# Mutating a helical minibinder against a cupin protein

The target is a cupin domain-containing protein from Burkholderiales: MATEKTSTSSSEHRRPKRIQFFHAADAQDLLESGAMHFKPLPPERAELNPVFAQGVKEGSVSRLLFQAENGFSLVYSWFKSGFRLPAHSHDTDCLYYVISGEIRYGTQVLGCGDGFFVPAHTVYGYTPGPQGVEILEFRSVSEFDIELISAPMSAWERAAHMVQSSLERWRSENPPARASSGLG

The starting binder has 63 residues: SKLEALQRKLAALKAQSAQAEKEYEEAEKRGDPDEIKRKKKEDWRVNGLYFKAMGDVIEEASR

Predicted structure:
Amino acid sequence: MATEKTSTSSSEHRRPKRIQFFHAADAQDLLESGAMHFKPLPPERAELNPVFAQGVKEGSVSRLLFQAENGFSLVYSWFKSGFRLPAHSHDTDCLYYVISGEIRYGTQVLGCGDGFFVPAHTVYGYTPGPQGVEILEFRSVSEFDIELISAPMSAWERAAHMVQSSLERWRSENPPARASSGLG
Amino acid sequence: SKLEALQRKLAALKAQSAQAEKEYEEAEKRGDPDEIKRKKKEDWRVNGLYFKAMGDVIEEASR
Repeated sequence: MATEKTSTSSSEHRRPKRIQFFHAADAQDLLESGAMHFKPLPPERAELNPVFAQGVKEGSVSRLLFQAENGFSLVYSWFKSGFRLPAHSHDTDCLYYVISGEIRYGTQVLGCGDGFFVPAHTVYGYTPGPQGVEILEFRSVSEFDIELISAPMSAWERAAHMVQSSLERWRSENPPARASSGLG
Repeated sequence: SKLEALQRKLAALKAQSAQAEKEYEEAEKRGDPDEIKRKKKEDWRVNGLYFKAMGDVIEEASR
């Protein structure tokens, strides 16, 4: 009698797939969710953490819309005008879709309906357009990191100054108007 | 007070972050790649929570 041994090691440990729904009203703050793992600043730069924490709090909104165990995740982000993270990378492939406003990345200007792909471990950075930007961030993993790259102290000080000079504007800023993507 | 509660949370996360960092450093000395990966992930996860807690205190203190 033949014993059936299937090559199922990868499938034997998978949970049953099912339809899952998510609602915007239930979305957690991304940092509070613990889904994004953030590299500490070096000790000599750690004194700037409070200013950067304020910058993230007031210059952006990021919400975890969907997270499957060992599966995909979806993040909504609103980056306000002039907000810019220092150059960074993630440990996973990232796919970005623009809901409203603009992303400026080198000579590329990406508006509603446009997007870009960033491979894992690729250092990148972009700037929101003058009205800010709303984006979806799609990843095929449920948890991921963000790693800021090394930079001179003067670059960190300029970033801190940008935050401090932007606070009043950000506090009254609304998301960009949502225009037609042209996909229809 | 709400500010005092947030400050206690921040202090707890600061301690947790320091401990996670120490464990990551010790794992690096031991040299097991799987352990290093796990400890790095936890250190960076707790650091993110600590960073969020800083923002929460700053926001509440400015009300």

The site on the target includes an acidic patch at Asp29 and Glu32, a strand carrying His37 and Phe38, and a helical stretch from Asn49 to Glu58. The binder meets it mainly with its second helix, where the mutations lie unless stated otherwise. All structures and outcomes here are computed, not measured. Each design is made from the running best, initially the starting binder, and compared with it.

## Arginine in place of Lys9

With arginine in place of Lys9, in the first helix, the design ranks far lower. The lysine's salt bridge to target Glu32 disappears, and arginine finds no lasting partner despite having the same charge. The binder also shifts, and its Trp44 loses packing and a backbone hydrogen bond with target Phe38. This wider rearrangement may matter more than the salt bridge. Lys9 stays.

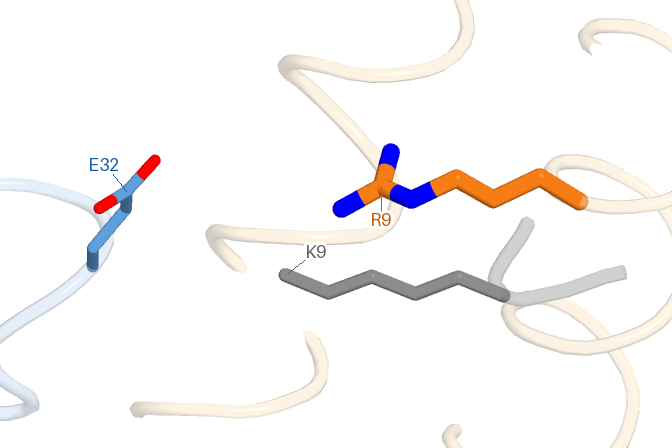
Arginine (orange) in place of Lys9 (gray), with target Glu32 (blue). Here and below, any dashes link polar atoms that lie close in one sampled model; the discussion ignores those that don't recur across predictions.

## Lysine in place of Leu49, methionine in place of Ile58

Lysine in place of Leu49 and methionine in place of Ile58 put the design ahead in the prediction, making it the running best. Lys49 rests against target Glu32 as leucine did, but brings a complementary charge. The flexible Met58 keeps target Pro50 and Gln54, reaches Val51, and adds a backbone hydrogen bond to Gln54. Either mutation could be responsible.

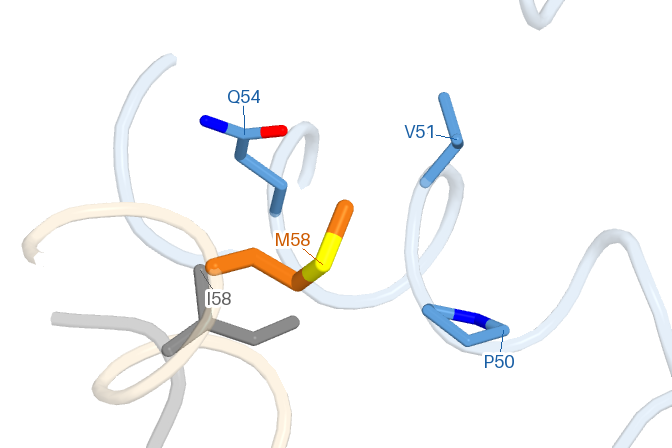
Methionine in place of Ile58, with target Pro50, Val51 and Gln54.

## Glycine in place of Met54, methionine in place of Glu59

Computed binding goes down sharply with glycine in place of Met54 and methionine in place of Glu59. Met54 covered target Asn49, Pro50 and Ala53, whereas glycine only grazes Pro50. Met59 keeps glutamate's contacts with target Lys57 and Glu58 and adds Gln54. Lost packing and glycine's tendency to loosen helices are plausible causes, though the mutations are not separated. Neither is kept.

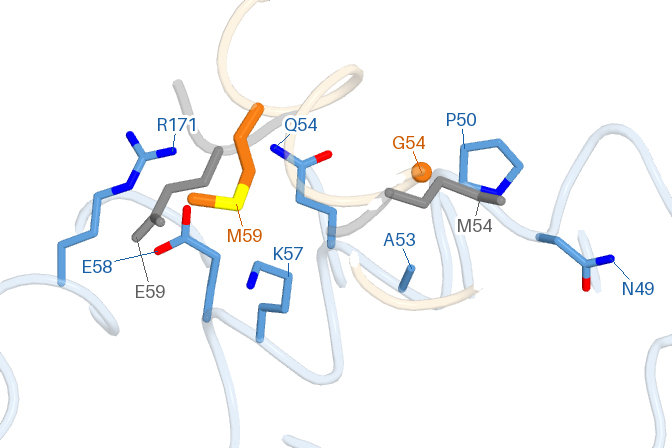
Glycine in place of Met54 and methionine in place of Glu59, with target Asn49, Pro50, Ala53, Gln54, Lys57 and Glu58.

## Alanine in place of Gly48, valine in place of Gly55

The design with alanine in place of Gly48 and valine in place of Gly55 is expected to be a much weaker binder and is dropped. Both glycines only brushed the target. Now Ala48 meets target Phe38, Val55 meets target Ala53 and Lys57, and the binder moves. The glycines may allow a close approach that one or both new side chains obstruct.

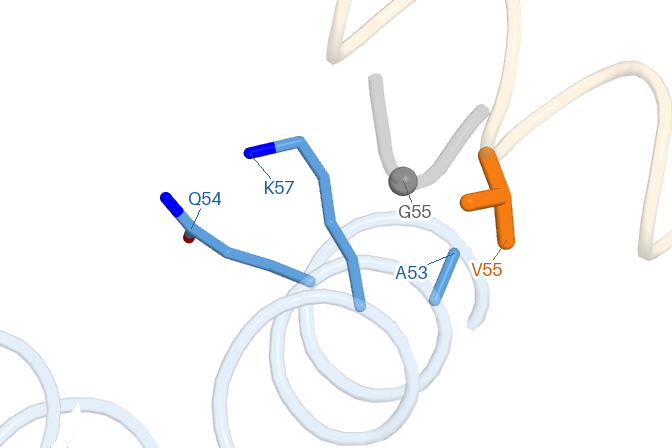
Valine in place of Gly55, with target Ala53, Gln54 and Lys57.

## Lysine in place of Arg45, arginine in place of Phe51

Lysine in place of Arg45 and arginine in place of Phe51 leave the ranking about the same. Lys45 settles against target Gly34, which arginine only skimmed. Phe51 lay among target Leu31, Phe38, Phe52, Ala53 and Val56, and Arg51 retains just Phe38. New salt bridges from binder Lys37 and Lys40 to target Glu69 and Glu143 may offset the lost hydrophobic packing. The running best is unchanged.

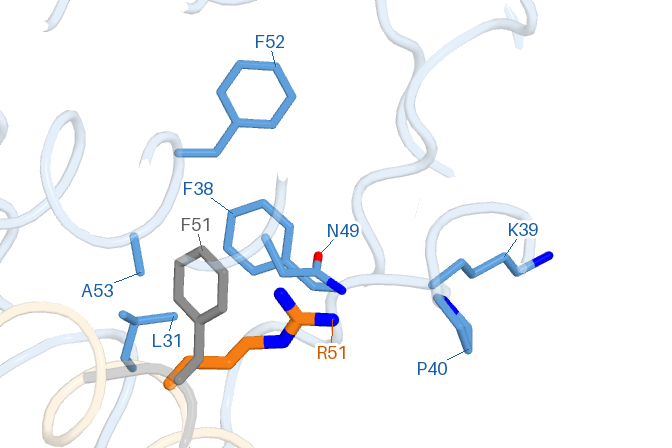
Arginine in place of Phe51, with target Leu31, Phe38, Phe52 and Ala53.

## Tyrosine in place of Asp43, valine in place of Asp56

With tyrosine in place of Asp43 and valine in place of Asp56, the design ranks higher and becomes the running best. Neither residue at binder position 43 holds a contact in this model. At binder position 56, a salt bridge to target Lys57 gives way to packing, which lysine's long hydrocarbon stem allows. Removing negative charges may also suit a site rich in acidic residues, but neither mutation can be credited alone.

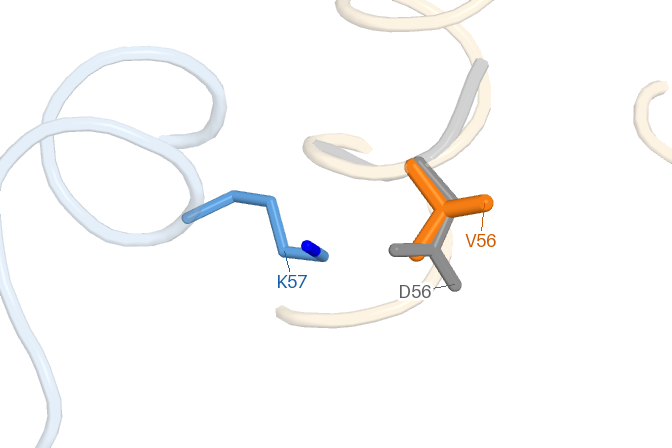
Valine in place of Asp56, with target Lys57.

## Asparagine in place of Gly48

Asparagine in place of Gly48 comes out behind in the prediction. Where glycine lightly touched target Leu31 and Glu32, asparagine hydrogen-bonds to the backbone of target Leu31, Met36 and Phe38. However, binder Trp44 loses its packing on target Gly34, Phe38 and Lys39. A side chain here seems to gain its contacts at a neighbor's expense, so Gly48 stays.

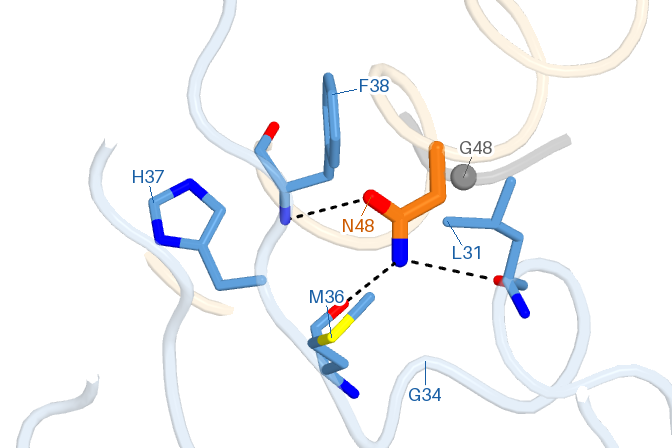
Asparagine in place of Gly48, with target Leu31, Met36 and Phe38.

## Histidine in place of Lys52

Computed binding goes up with histidine in place of Lys52. Lysine lay against target Asp29, Leu31 and Glu32, forming a salt bridge with Asp29. Histidine keeps that packing, hydrogen-bonds to Asp29 and also touches target Lys57. Elsewhere, binder Lys9, Lys41 and Tyr43 pick up target Glu32, His37 and Pro40, respectively. The compact ring may seat the whole binder better. This is the new running best.

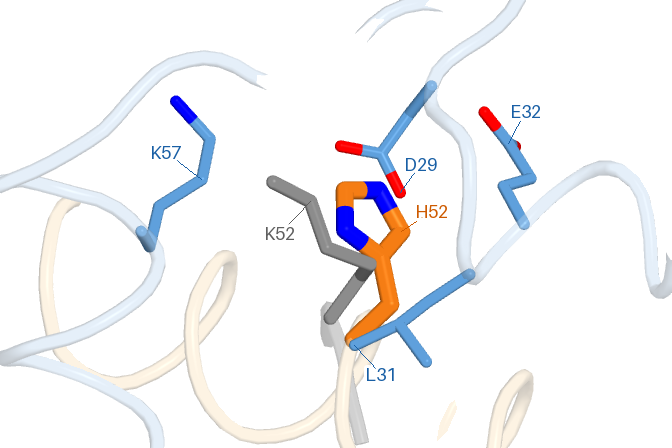
Histidine in place of Lys52, with target Asp29, Leu31, Glu32 and Lys57.

## Isoleucine in place of Met54, glutamine in place of Glu59

The prediction is about level with isoleucine in place of Met54 and glutamine in place of Glu59. Ile54 loses target Asn49 but still covers Pro50 and Ala53. Gln59 stays against target Lys57 and Glu58, giving up both the attraction to the lysine and the repulsion from the glutamate, effects that may cancel. Neither mutation is carried forward.

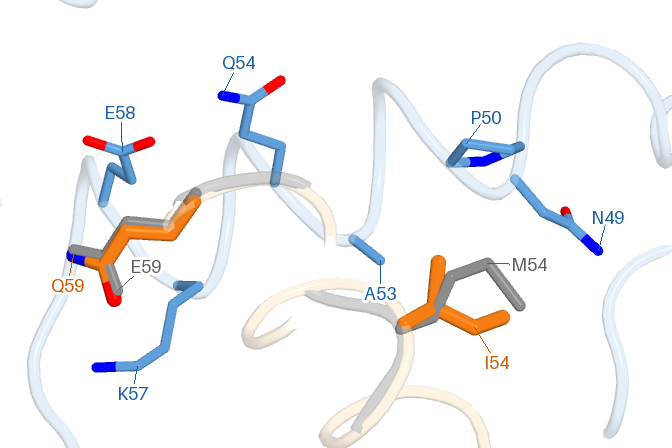
Isoleucine in place of Met54 and glutamine in place of Glu59, with target Asn49, Pro50, Ala53, Lys57 and Glu58.

## Aspartate in place of Ser62

Aspartate in place of Ser62, near the binder's C terminus, ranks about the same. Serine hydrogen-bonded to target Gln54 and Arg171. Aspartate keeps the Gln54 bond and forms a salt bridge with Arg171, but sits near target Glu58, where repulsion may erase the benefit. Ser62 is retained.

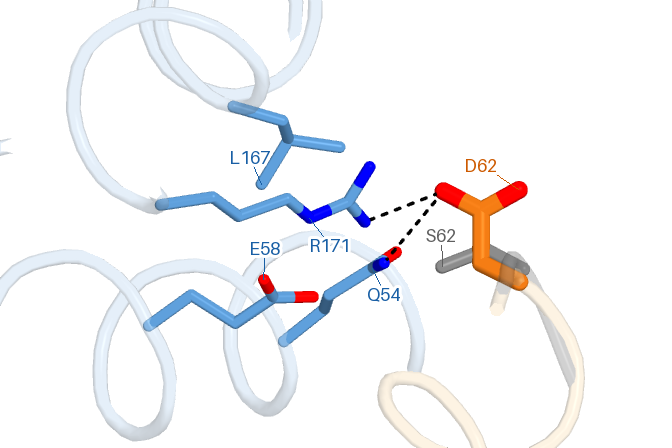
Aspartate in place of Ser62, with target Gln54, Glu58 and Arg171.

## Lysine in place of His52, leucine in place of Met58

With lysine in place of His52 and leucine in place of Met58, the design is expected to be a weaker binder. Lys52 regains its salt bridge to target Asp29 but loses target Lys57. Leu58 lies against target Pro50, Val51 and Gln54 without methionine's backbone hydrogen bond. The binder shifts and sheds the outlying contacts that arrived with histidine. Undoing that mutation probably contributes, while leucine's share is unknown. Both are discarded.

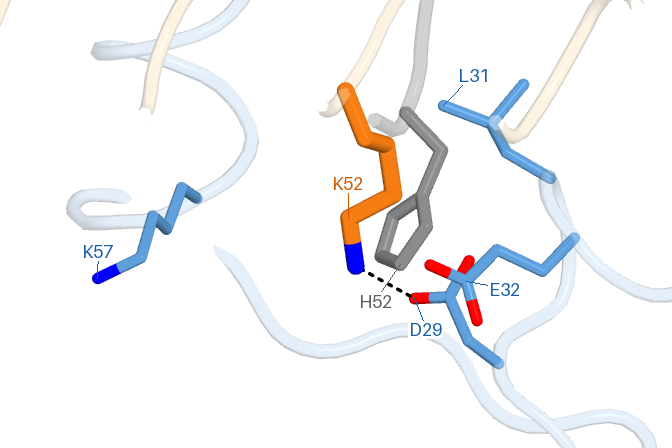
Lysine in place of His52, with target Asp29, Leu31, Glu32 and Lys57.

## Arginine in place of Lys49

Computed binding hardly moves with arginine in place of Lys49. Arginine preserves the contact with target Glu32 and adds hydrogen bonds to the backbone of Glu32 and Ser33. Such bonds may gain little because they replace bonds to water. The running best keeps Lys49.

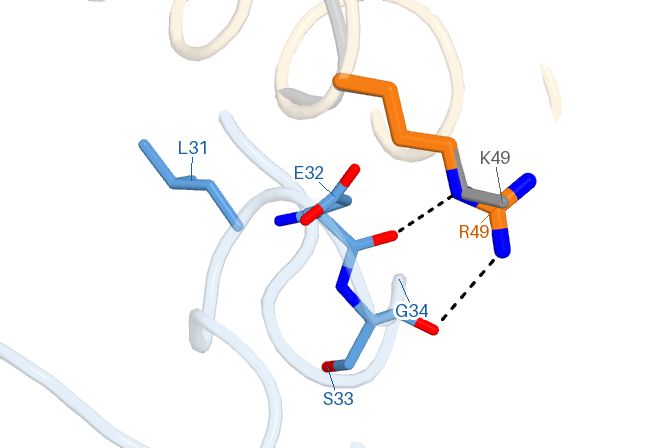
Arginine in place of Lys49, with target Glu32 and Ser33.

## Aspartate in place of Asn47, arginine in place of Gly48

Aspartate in place of Asn47 and arginine in place of Gly48 leave the design far behind in the prediction. Asp47 still touches target Pro40 but, lacking asparagine's amide, loses the hydrogen bond to the backbone of target Phe38. Arg48 presses on Phe38, while binder Trp44 loses its backbone bond there and its packing on target Asp145 and Glu147. Crowding at position 48 would fit the earlier designs, though Asp47 may also hurt. Neither is kept.

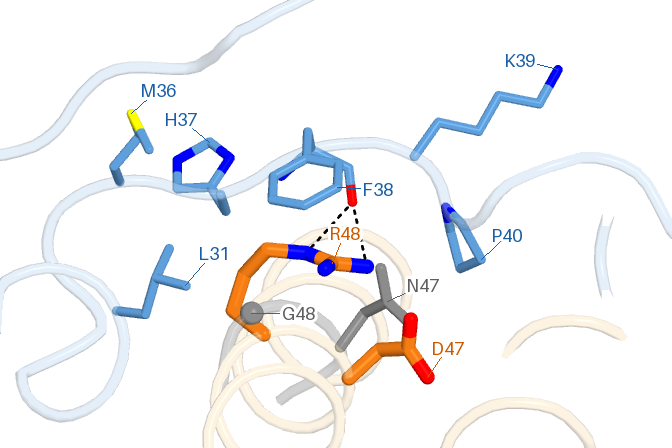
Aspartate in place of Asn47 and arginine in place of Gly48, with target Leu31, Phe38 and Pro40.

## Phenylalanine in place of His52

Phenylalanine in place of His52 ranks roughly level with the running best. It gives up the hydrogen bond to target Asp29 and the contact with Leu31, yet still lies against target Asp29, Glu32 and Lys57. This suggests that the flat ring matters more than the hydrogen bond. His52 stays.

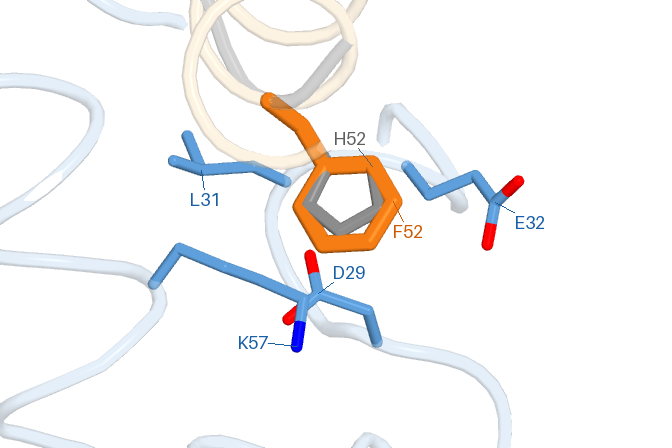
Phenylalanine in place of His52, with target Asp29, Leu31, Glu32 and Lys57.

## Arginine in place of Lys9, phenylalanine in place of His52

Combining arginine in place of Lys9 with phenylalanine in place of His52 leaves computed binding essentially unchanged. Binder Phe52 matches histidine's packing without its hydrogen bond, and Arg9 again loses the salt bridge to target Glu32. That bridge therefore looks dispensable here, and arginine's earlier penalty probably depended on the surrounding sequence and the shift it underwent. The running best stands.

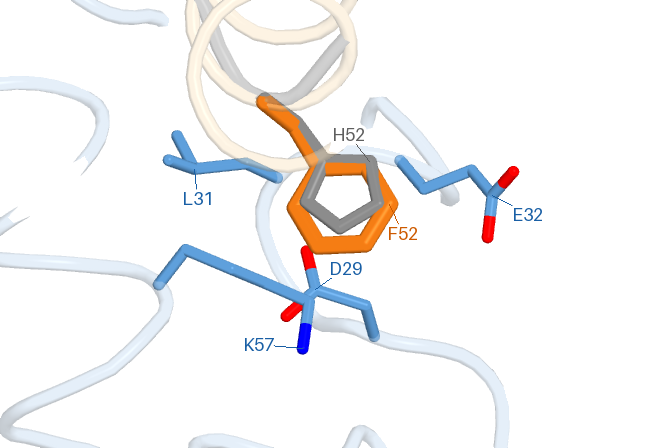
Phenylalanine in place of His52, with target Asp29, Leu31, Glu32 and Lys57.

## Tyrosine in place of Trp44, glutamine in place of Glu59

The design with tyrosine in place of Trp44 and glutamine in place of Glu59 is expected to bind about equally well. The smaller ring no longer reaches target Asp145 and Glu147, but Tyr44 still covers target His37 through Pro40 and keeps the backbone bond with Phe38. Gln59 again retains its packing without the salt bridge to target Lys57. Covering the strand may be the ring's main job. Neither mutation is adopted.

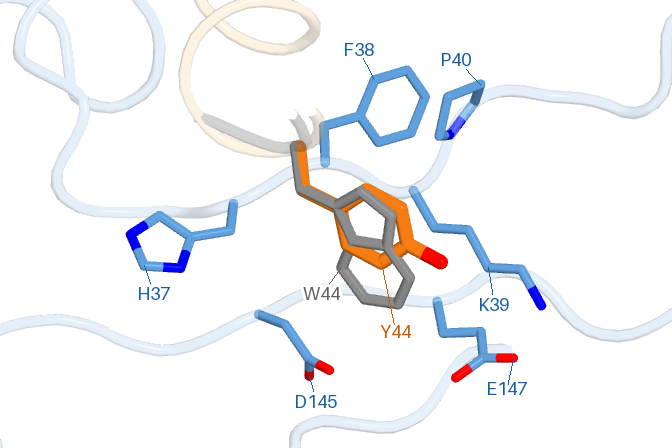
Tyrosine in place of Trp44, with target His37 through Pro40, Asp145 and Glu147.

## The overall best and what the target wants

The best design carries tyrosine in place of Asp43, lysine in place of Leu49, histidine in place of Lys52, valine in place of Asp56 and methionine in place of Ile58. It ranks far higher than the start, and its interface is predicted with confidence.

Its sequence is: SKLEALQRKLAALKAQSAQAEKEYEEAEKRGDPDEIKRKKKEYWRVNGKYFHAMGVVMEEASR

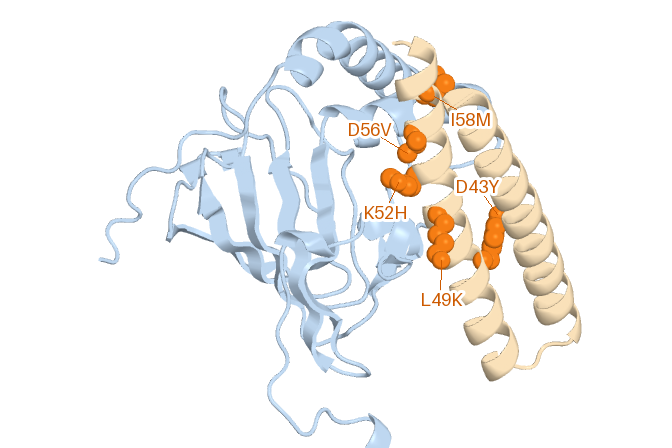
The final complex, with the target pale blue, the binder pale orange and the mutated side chains as orange spheres.

The predictions favor a helix lying close along the site. On the binder, that means an aromatic residue at 44 over the target's strand, Asn47 bonded to that strand's backbone, and glycine at 48. A ring at 52, histidine or phenylalanine, suits the space between target Asp29 and Lys57. Hydrophobic side chains at binder positions 54 and 58 cover the area around target Pro50. Lysine or arginine fits at binder position 49, and uncharged residues at 43 and 56 are favored as a pair. Binder Phe51 packs broadly but can be replaced in at least one combination.

The predictions argue against any side chain at binder position 48. Glycine at 54, valine at 55 and aspartate at 47 are also suspect, although each appears only alongside another mutation. Extra hydrogen bonds and salt bridges bring no reliable gain in computed binding, and preserving the close fit of the helix appears to matter more.